# Mutating a nanobody against a MerR family regulator

The target, a MerR family transcriptional regulator from Eubacteriales: MRIKEVAEEFGLLPTTLRFYEEKGLTPPVPRDAHGVRDYGEYERGWVKFIKCMRGAGCSIAMLQKYSRLCREGDETVPERLALLKAQYSALEEKERALKESLAVLRGKIDTYDQHLLQLEKKLRDTP

The starting nanobody: DVQLVESGGGLVQPGGSLRLSCAASESILFLLKLAWYRQGPGEQRELVAVIYMFGGARYADSVKGRFTISRDNAKNMVYLLMSNLRPEDTAVYYCNRLGGSPWGQGTQVTVSS

Co-folded model of the target and the binder:
């Protein structure tokens, strides 16, 4: 499968796919007799994984380390799990901070609504 | 360590089909390479097929087009679907991680009329 087709499949740019290969996030892609990249199921599986992890906020450096650990063998599973747990915890902190921000904005919105209701009542006249 | 137990072998006629199963004692989800090997009478154990963690498979030339390796991560199973079997496929078949768990007992496949 050609790089343009793979890029279209995953909603990526060909330059992004080349970058992933060059940085060691995905494995080296075989070339055909004309020197053109030919993605197989193995390479596409890796591209899918890396795209997913990038979408989850994993840094290039983290994924370089993760991919290196994968190449080192199954003995590194605990270390790979630790990297994933660290990213999960980082996302939990961002979620908490976002919830706090939403609560502040909700409070301000509710205050404005209450003020508008009070102004409407007070503008009712007396004789 | 992950324990891998092979089953599904038997006696089959040339041209027949057989599906081997490999049950793992633990999750196989994060194991990089799972493989089937075979050892014929008086021969060295040889790699037959490999399946990778994120997809893709590779096959020995002698079985390409006839054998299919698959994995079911939810059931912790690895399979080898063997079609168009030949007498030369007669062997004890083993499931293992590439780079080495202890070998199981294997499962005997005999292709004979």
């Amino acid at each position: 499968m050609r790089i343009k087709e793979v890029a279209e499949e995953f909603g990526l740019l060909p330059t992004t796919l080349r970058f992933y290969e060059e940085k060691g996030l995905t494995p080296p892609v075989p070339r055909d007799a004309h020197g053109v990249r030919d993605y197989g199921e193995y390479e596409r599986g890796w591209v899918k994984f890396i795209k997913c992890m990038r979408g989850a906020g994993c840094s290039i450096a983290m994924l370089q380390k993760y991919s290196r650990l994968c190449r080192e063998g199954d003995e590194t599973v605990p270390e790979r799990l630790a990297l994933l747990k660290a990213q999960y915890s980082a996302l939990e902190e961002k979620e908490r901070a976002l919830k706090e921000s939403l609560a502040v904005l909700r409070g301000k919105i509710d205050t404005y609504d209450q003020h508008l209701l009070q102004l409407e009542k007070k503008l009712r006249d007396t004789p | 360590d992950v324990q891998l137990v092979e089953s599904g072998g038997g006696l089959v006629q040339p041209g027949g089909s057989l599906r081997l199963s490999c049950a793992a004692s633990e999750s196989i989800l994060f194991l990089l390479k799972l493989a089937w090997y075979r050892q014929g009478p008086g021969e060295q154990r040889e790699l037959v097929a490999v399946i990778y963690m994120f997809g893709g498979a590779r096959y020995a030339d002698s079985v390409k087009g006839r054998f299919t390796i698959s994995r079911d991560n939810a059931k912790n199973m690895v399979y080898l679907l063997m079609s168009n079997l030949r007498p030369e496929d007669t062997a004890v078949y083993y499931c293992n991680r590439l780079g080495g768990s202890p070998w199981g007992q294997g499962t005997q496949v005999t292709v004979s009329s």

The site is mostly helical, and numbering runs sequentially along each chain. The binder's CDR2 loop meets an aromatic patch of target Tyr42, Gly45, Trp46 and Phe49. CDR1 lies against target Cys70, Gly73, Asp74, Val77 and Arg80, while Arg97 in CDR3 pairs with target Asp74.

All structures and binding effects here are computed, not measured. Each round mutates the working design, the best so far, and is compared with it.

## Round 1: G56A

If we swap in G56A, does the binder hold the target any differently?

Prediction: Yes, it loses much of its hold. Gly56 in CDR2 only grazes target Glu41 and Tyr42, yet the alanine variant has no reliable pose. The loop may need a backbone shape that glycine adopts easily, or lack room for a methyl group.

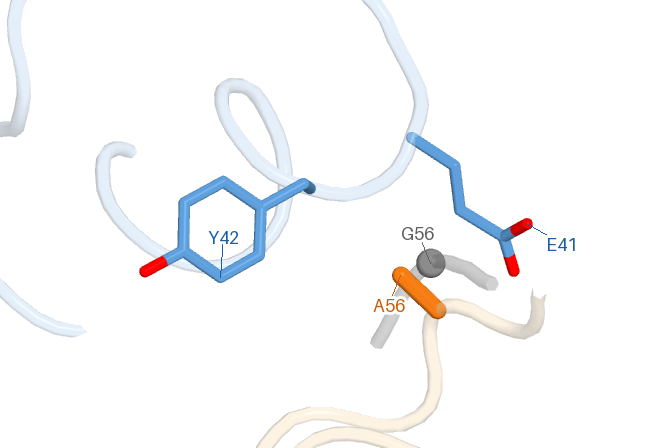
G56A near target Glu41 and Tyr42, with the old side chain gray, the new one orange and target residues blue. Dashes in these pictures mark polar contacts in a single prediction; some don't hold up in repeat predictions, and the text doesn't count them.

## Round 2: F30Y, G55Y, G56S

Are F30Y, G55Y and G56S together a gain or a loss for binding?

Prediction: Seemingly a large loss. Binder Phe30 rests on target Val77 and makes a backbone hydrogen bond to target Arg80, while both glycines skim target Glu41 and Tyr42. The variant cannot be placed with confidence. Losing Gly56 may be enough, but the effects are inseparable.

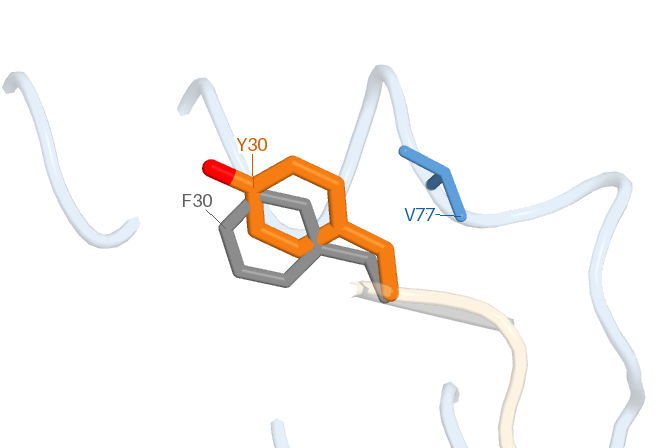
F30Y with target Val77, the variant laid onto the earlier design's pose.

## Round 3: F54W

Is F54W good or bad news for binding?

Prediction: Bad news, as binding suffers greatly. Phe54 in CDR2 sits against target Gly45, Trp46 and Phe49, and with tryptophan no dependable pose emerges. A helix glycine can leave a shallow hollow, which may fit one ring but not two fused ones.

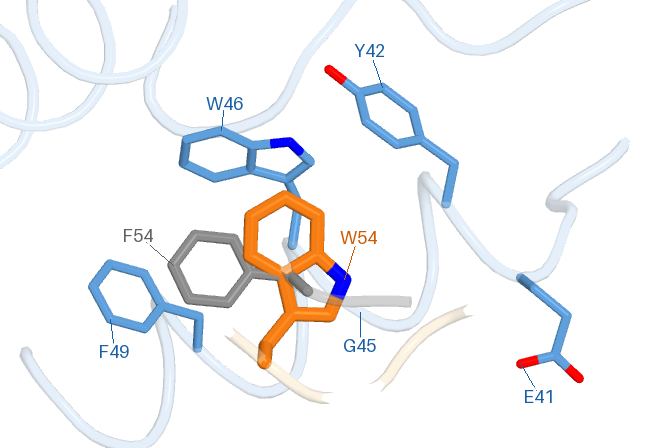
F54W with target Glu41, Tyr42, Gly45, Trp46 and Phe49.

## Round 4: Y52H

Is the Y52H version a better binder than the working design?

Prediction: No, it is a poorer binder. Tyr52 in CDR2 leans on target Tyr42. Histidine's smaller, more polar ring probably covers that aromatic partner less well, though its pose is too uncertain to tell.

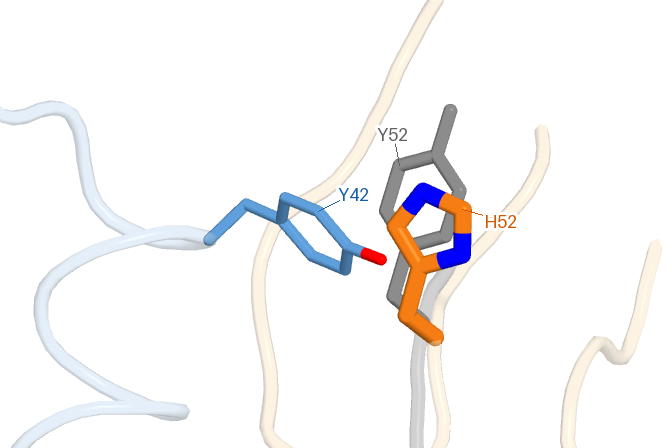
Y52H beside target Tyr42.

## Round 5: F54L

How would F54L change the binder's engagement with the target?

Prediction: It weakens engagement sharply. Leucine is hydrophobic but lacks the flat face that binder Phe54 presents to target Gly45, Trp46 and Phe49, and no convincing pose results. Together with F54W, this suggests that both size and shape matter here.

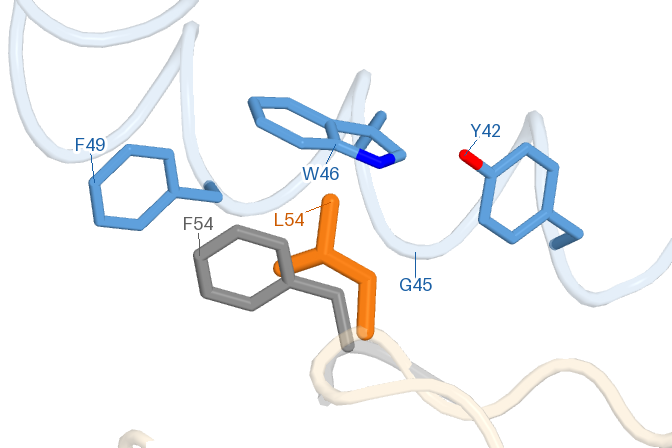
F54L with target Tyr42, Gly45, Trp46 and Phe49, the variant laid onto the earlier design's pose.

## Round 6: L31D, L32W, F54N

If L31D, L32W and F54N were adopted, would they be worth keeping?

Prediction: No, binding declines steeply. Binder Leu31 touches target Asp74, so an aspartate could be repelled. Binder Leu32 covers target Cys70 and Gly73, with a backbone hydrogen bond to Asp74, and F54N takes a ring away from the aromatic patch. With the pose unresolved, any of the three could contribute.

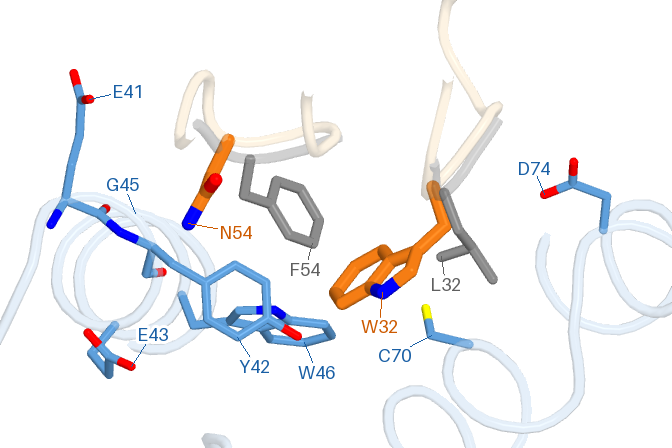
L32W and F54N with target residues including Tyr42, Trp46, Cys70 and Asp74, the variant laid onto the earlier design's pose.

## Round 7: L32M, G55S, G56D

If we swap in L32M, G55S and G56D, does the binder's hold change?

Prediction: Yes, it is far weaker, with no trustworthy pose. Methionine is a mild substitute for the leucine against target Cys70 and Gly73. The other mutations may restrict CDR2 and bring a negative charge near target Glu41, but none is isolated.

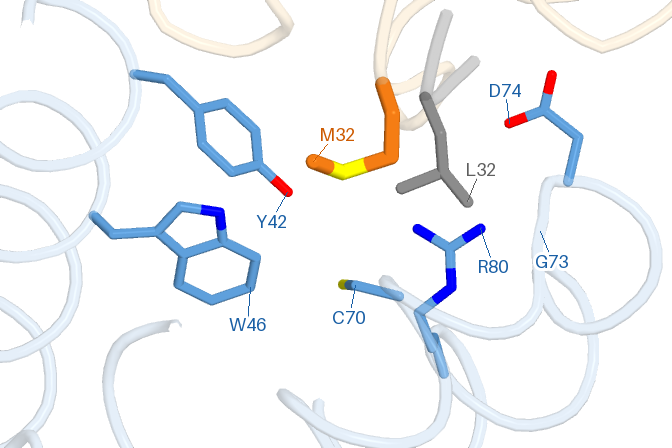
L32M with target Tyr42, Trp46, Cys70, Gly73, Asp74 and Arg80.

## Round 8: L32F, G99R, S101G

Do L32F, G99R and S101G add up to a gain or a loss?

Prediction: Seemingly a gain. The pose shifts, and binder position 32 trades target Cys70, Gly73 and its hydrogen bond for packing against target Asp74 and Val77. Binder Leu31 leaves Asp74, takes over Val77 and the backbone bond to target Arg80 from binder Phe30, and also reaches target Leu81.

Leucine against nonpolar residues plausibly fits better than against a charged one. CDR3 positions 99 and 101 make no lasting contact before or after, but no single mutation can be credited. All three enter the working design.

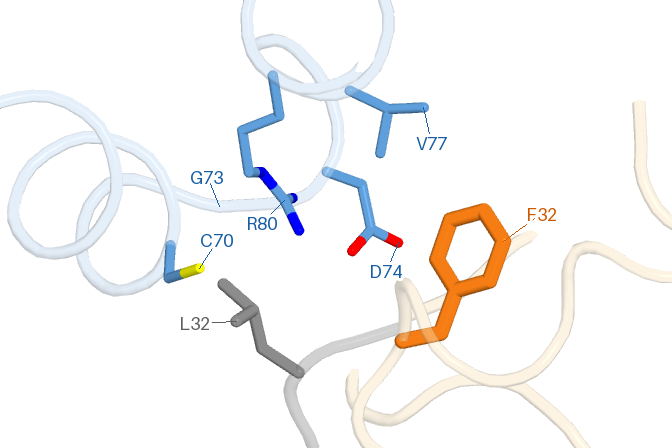
L32F with target Cys70, Gly73, Asp74, Val77 and Arg80.

## Round 9: K33N

Is K33N good or bad news for binding?

Prediction: Very good news, as binding rises greatly. Neither lysine nor asparagine at this CDR1 position keeps contact with the target. Elsewhere, binder Phe54 gains target Cys70, and binder Arg99 forms a hydrogen bond to the backbone of target Arg71. The shorter, neutral side chain may let the loops settle, though contacts alone do not explain how. K33N is carried forward.

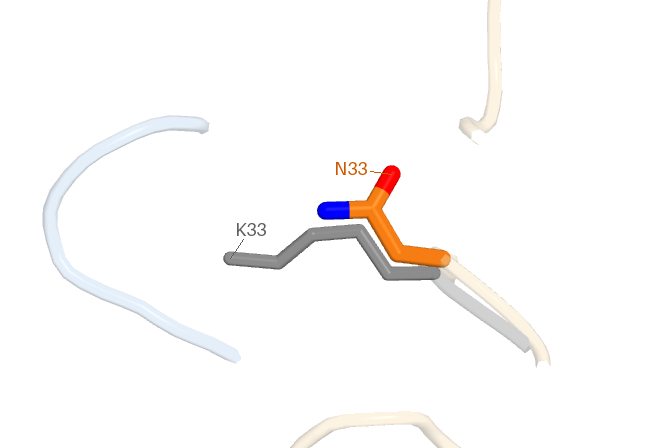
K33N, with no target residue close enough to be drawn.

## Round 10: L31F

Is the L31F version a better binder than the working design?

Prediction: Yes, it is the better binder. Phenylalanine keeps leucine's contacts with target Val77 and Leu81 and the backbone bond to Arg80, and adds packing against target Arg80 and Leu84. The broader ring seems to cover this largely nonpolar surface more fully. Binder Phe30 also gains target Phe49, while binder Phe54 lets go of target Cys70. L31F joins the working design.

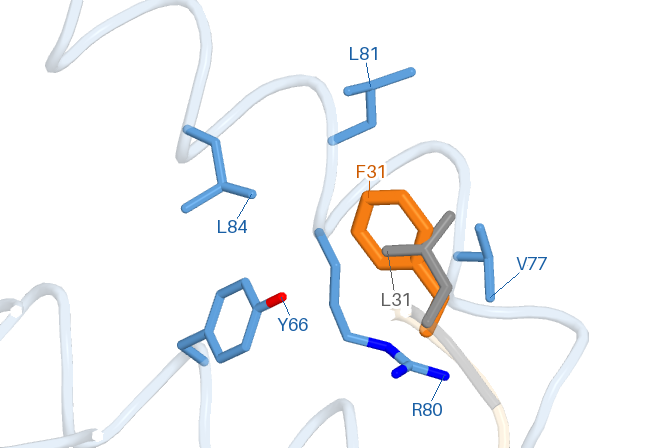
L31F with target Tyr66, Val77, Arg80, Leu81 and Leu84.

## Round 11: F54L, G55Y, R99K

How would F54L, G55Y and R99K change engagement?

Prediction: They weaken it greatly, leaving no credible pose. Binder Arg99 now lies on target Gly73 and Asp74 besides bonding to the Arg71 backbone, which lysine may not reproduce. Tyrosine adds bulk where binder Gly55 brushes target Glu41 and Tyr42. Still, F54L alone is predicted to be very costly in round 5 and could suffice here.

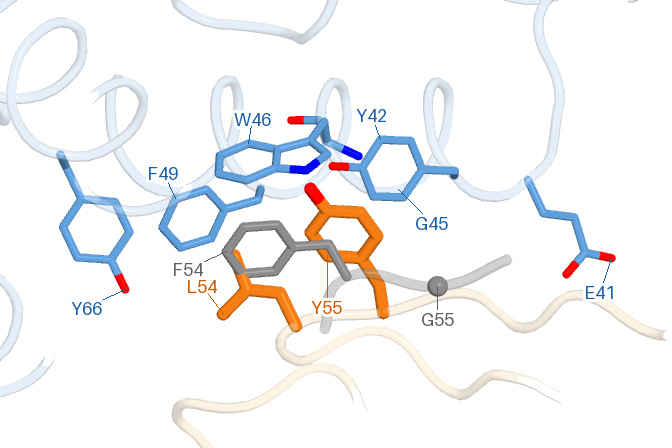
F54L and G55Y with target Glu41, Tyr42, Gly45, Trp46, Phe49 and Tyr66.

## Round 12: F30L

If F30L were adopted, would it be worth keeping?

Prediction: No, binding declines. Binder Phe30 meets target Phe49, whereas leucine finds no stable partner, and binder Phe31 stops packing against target Arg80. The ring at position 30 seems both to reach the target and to steady its neighbor.

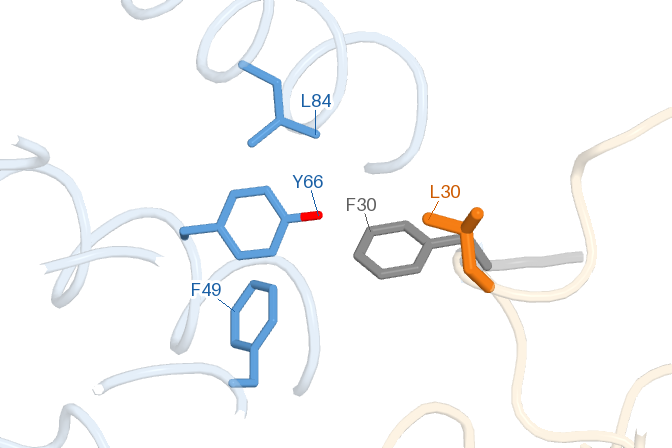
F30L with target Phe49, Tyr66 and Leu84.

## Round 13: F31W, Y52F, F54S

If we swap in F31W, Y52F and F54S, does the binder hold on any differently?

Prediction: Yes, it loses much of its hold. Tryptophan enlarges the ring on target Val77, Arg80, Leu81 and Leu84, Y52F removes a hydroxyl from the ring on target Tyr42, and serine replaces the ring on target Gly45, Trp46 and Phe49. The pose becomes uncertain. F54S is a likely cause, but none is tested alone.

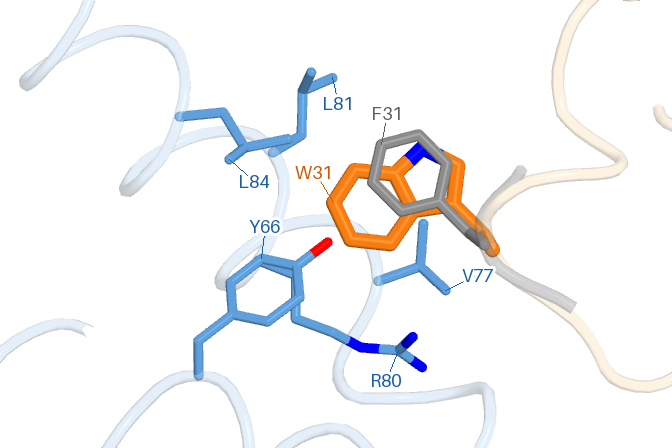
F31W with target Tyr66, Val77, Arg80, Leu81 and Leu84, the variant laid onto the earlier design's pose.

## Round 14: R97K

Is R97K a gain or a loss for binding?

Prediction: Seemingly neither. Binder Arg97 both packs against target Asp74 and forms a salt bridge with it, and lysine retains only the bridge. The positive charge appears to matter more than the shape carrying it. The working design keeps arginine.

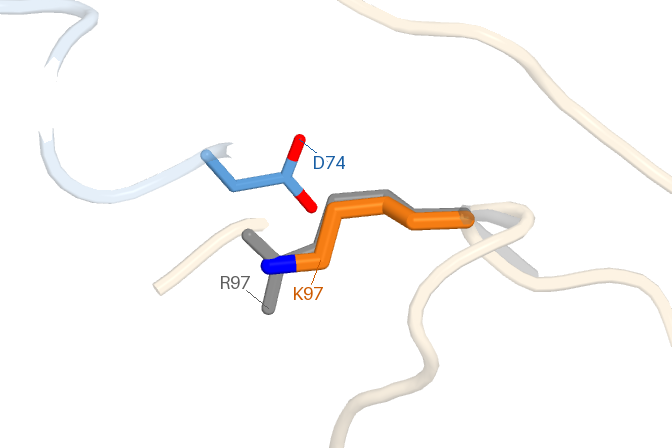
R97K beside target Asp74.

## Round 15: F30E

Is F30E good or bad news for binding?

Prediction: Bad news, as binding suffers. Glutamate loses the phenylalanine's contact with target Phe49, and binder Phe31 no longer packs against target Arg80 or Leu81. Since uncharged leucine also falls short, the missing ring is a likelier explanation than charge alone.

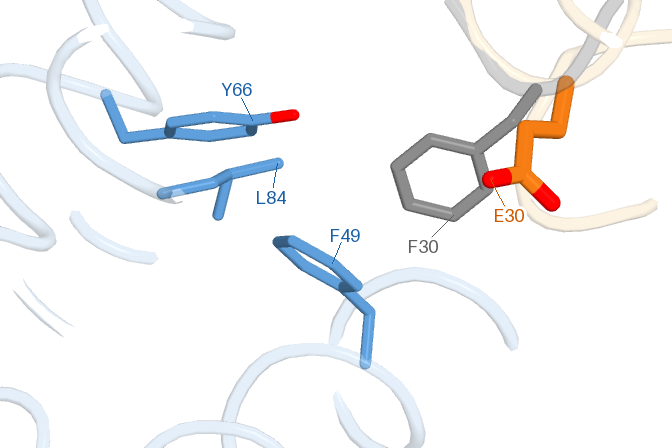
F30E with target Phe49, Tyr66 and Leu84.

## Round 16: F30W, F54W, R97P

Does the version with F30W, F54W and R97P bind better than the working design?

Prediction: No, it is a far poorer binder, without a well-defined pose. Both binder rings that touch target Phe49 grow, and proline cannot form the salt bridge to target Asp74. Round 3 suggests F54W could be enough, so the others cannot be judged separately.

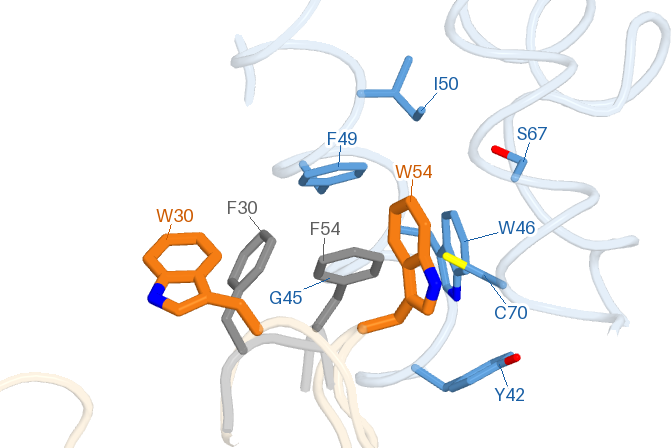
F54W and F30W with target residues including Gly45, Trp46, Phe49 and Cys70, the variant laid onto the earlier design's pose.

## Round 17: F32R, F54I, R99S

How would F32R, F54I and R99S change engagement?

Prediction: They weaken it severely. Arginine replaces the ring against target Asp74 and Val77, isoleucine replaces the ring on the aromatic patch, and serine probably cannot reach the target's Arg71 backbone. No reliable pose shows which matters most, although the result fits every other replacement of binder Phe54.

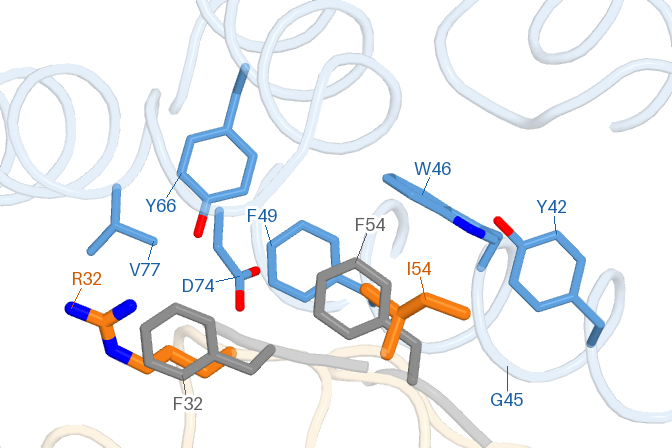
F54I and F32R with target Tyr42, Gly45, Trp46, Phe49, Tyr66, Asp74 and Val77.

## The resulting design

The best design comes from round 10. It carries L31F, L32F, K33N, G99R and S101G, has a confidently modelled interface, and is predicted to bind far better than the start.

Its sequence: DVQLVESGGGLVQPGGSLRLSCAASESILFFFNLAWYRQGPGEQRELVAVIYMFGGARYADSVKGRFTISRDNAKNMVYLLMSNLRPEDTAVYYCNRLRGGPWGQGTQVTVSS

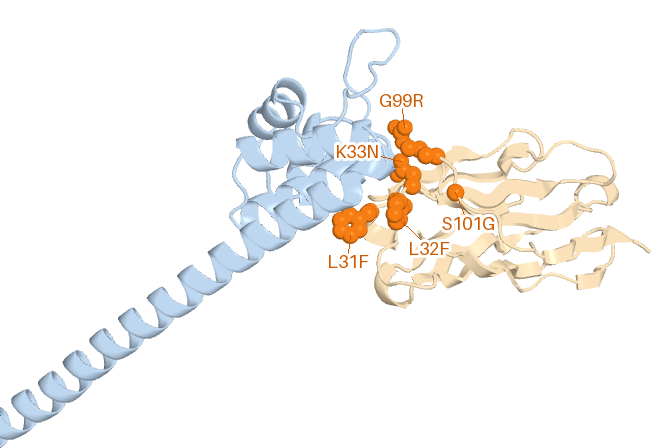
The whole final complex, with the target pale blue, the binder pale orange and side chains that differ from the start as orange spheres.

## What this target wants from a binder

The predictions favor an aromatic binding face. In CDR1, Phe30 meets target Phe49, Phe31 covers target Val77, Arg80, Leu81 and Leu84, and Phe32 lies against target Asp74 and Val77. Beside them, asparagine is strongly preferred to lysine at position 33, apparently for indirect reasons.

In CDR2, they favor phenylalanine at position 54 against target Gly45, Trp46 and Phe49, and tyrosine over histidine at position 52 against target Tyr42. Binder Met53 also touches target Cys70 but is never varied.

In CDR3, arginine or lysine serves at position 97 opposite target Asp74. Binder Arg99 adds a hydrogen bond to the target's Arg71 backbone, though its own contribution is not isolated.

The predictions argue against replacing binder Phe54 with anything tried, larger or smaller, against removing the ring at position 30, and against adding a side chain at Gly56. Gly55 changes only alongside other mutations, so keeping it is simply the cautious choice.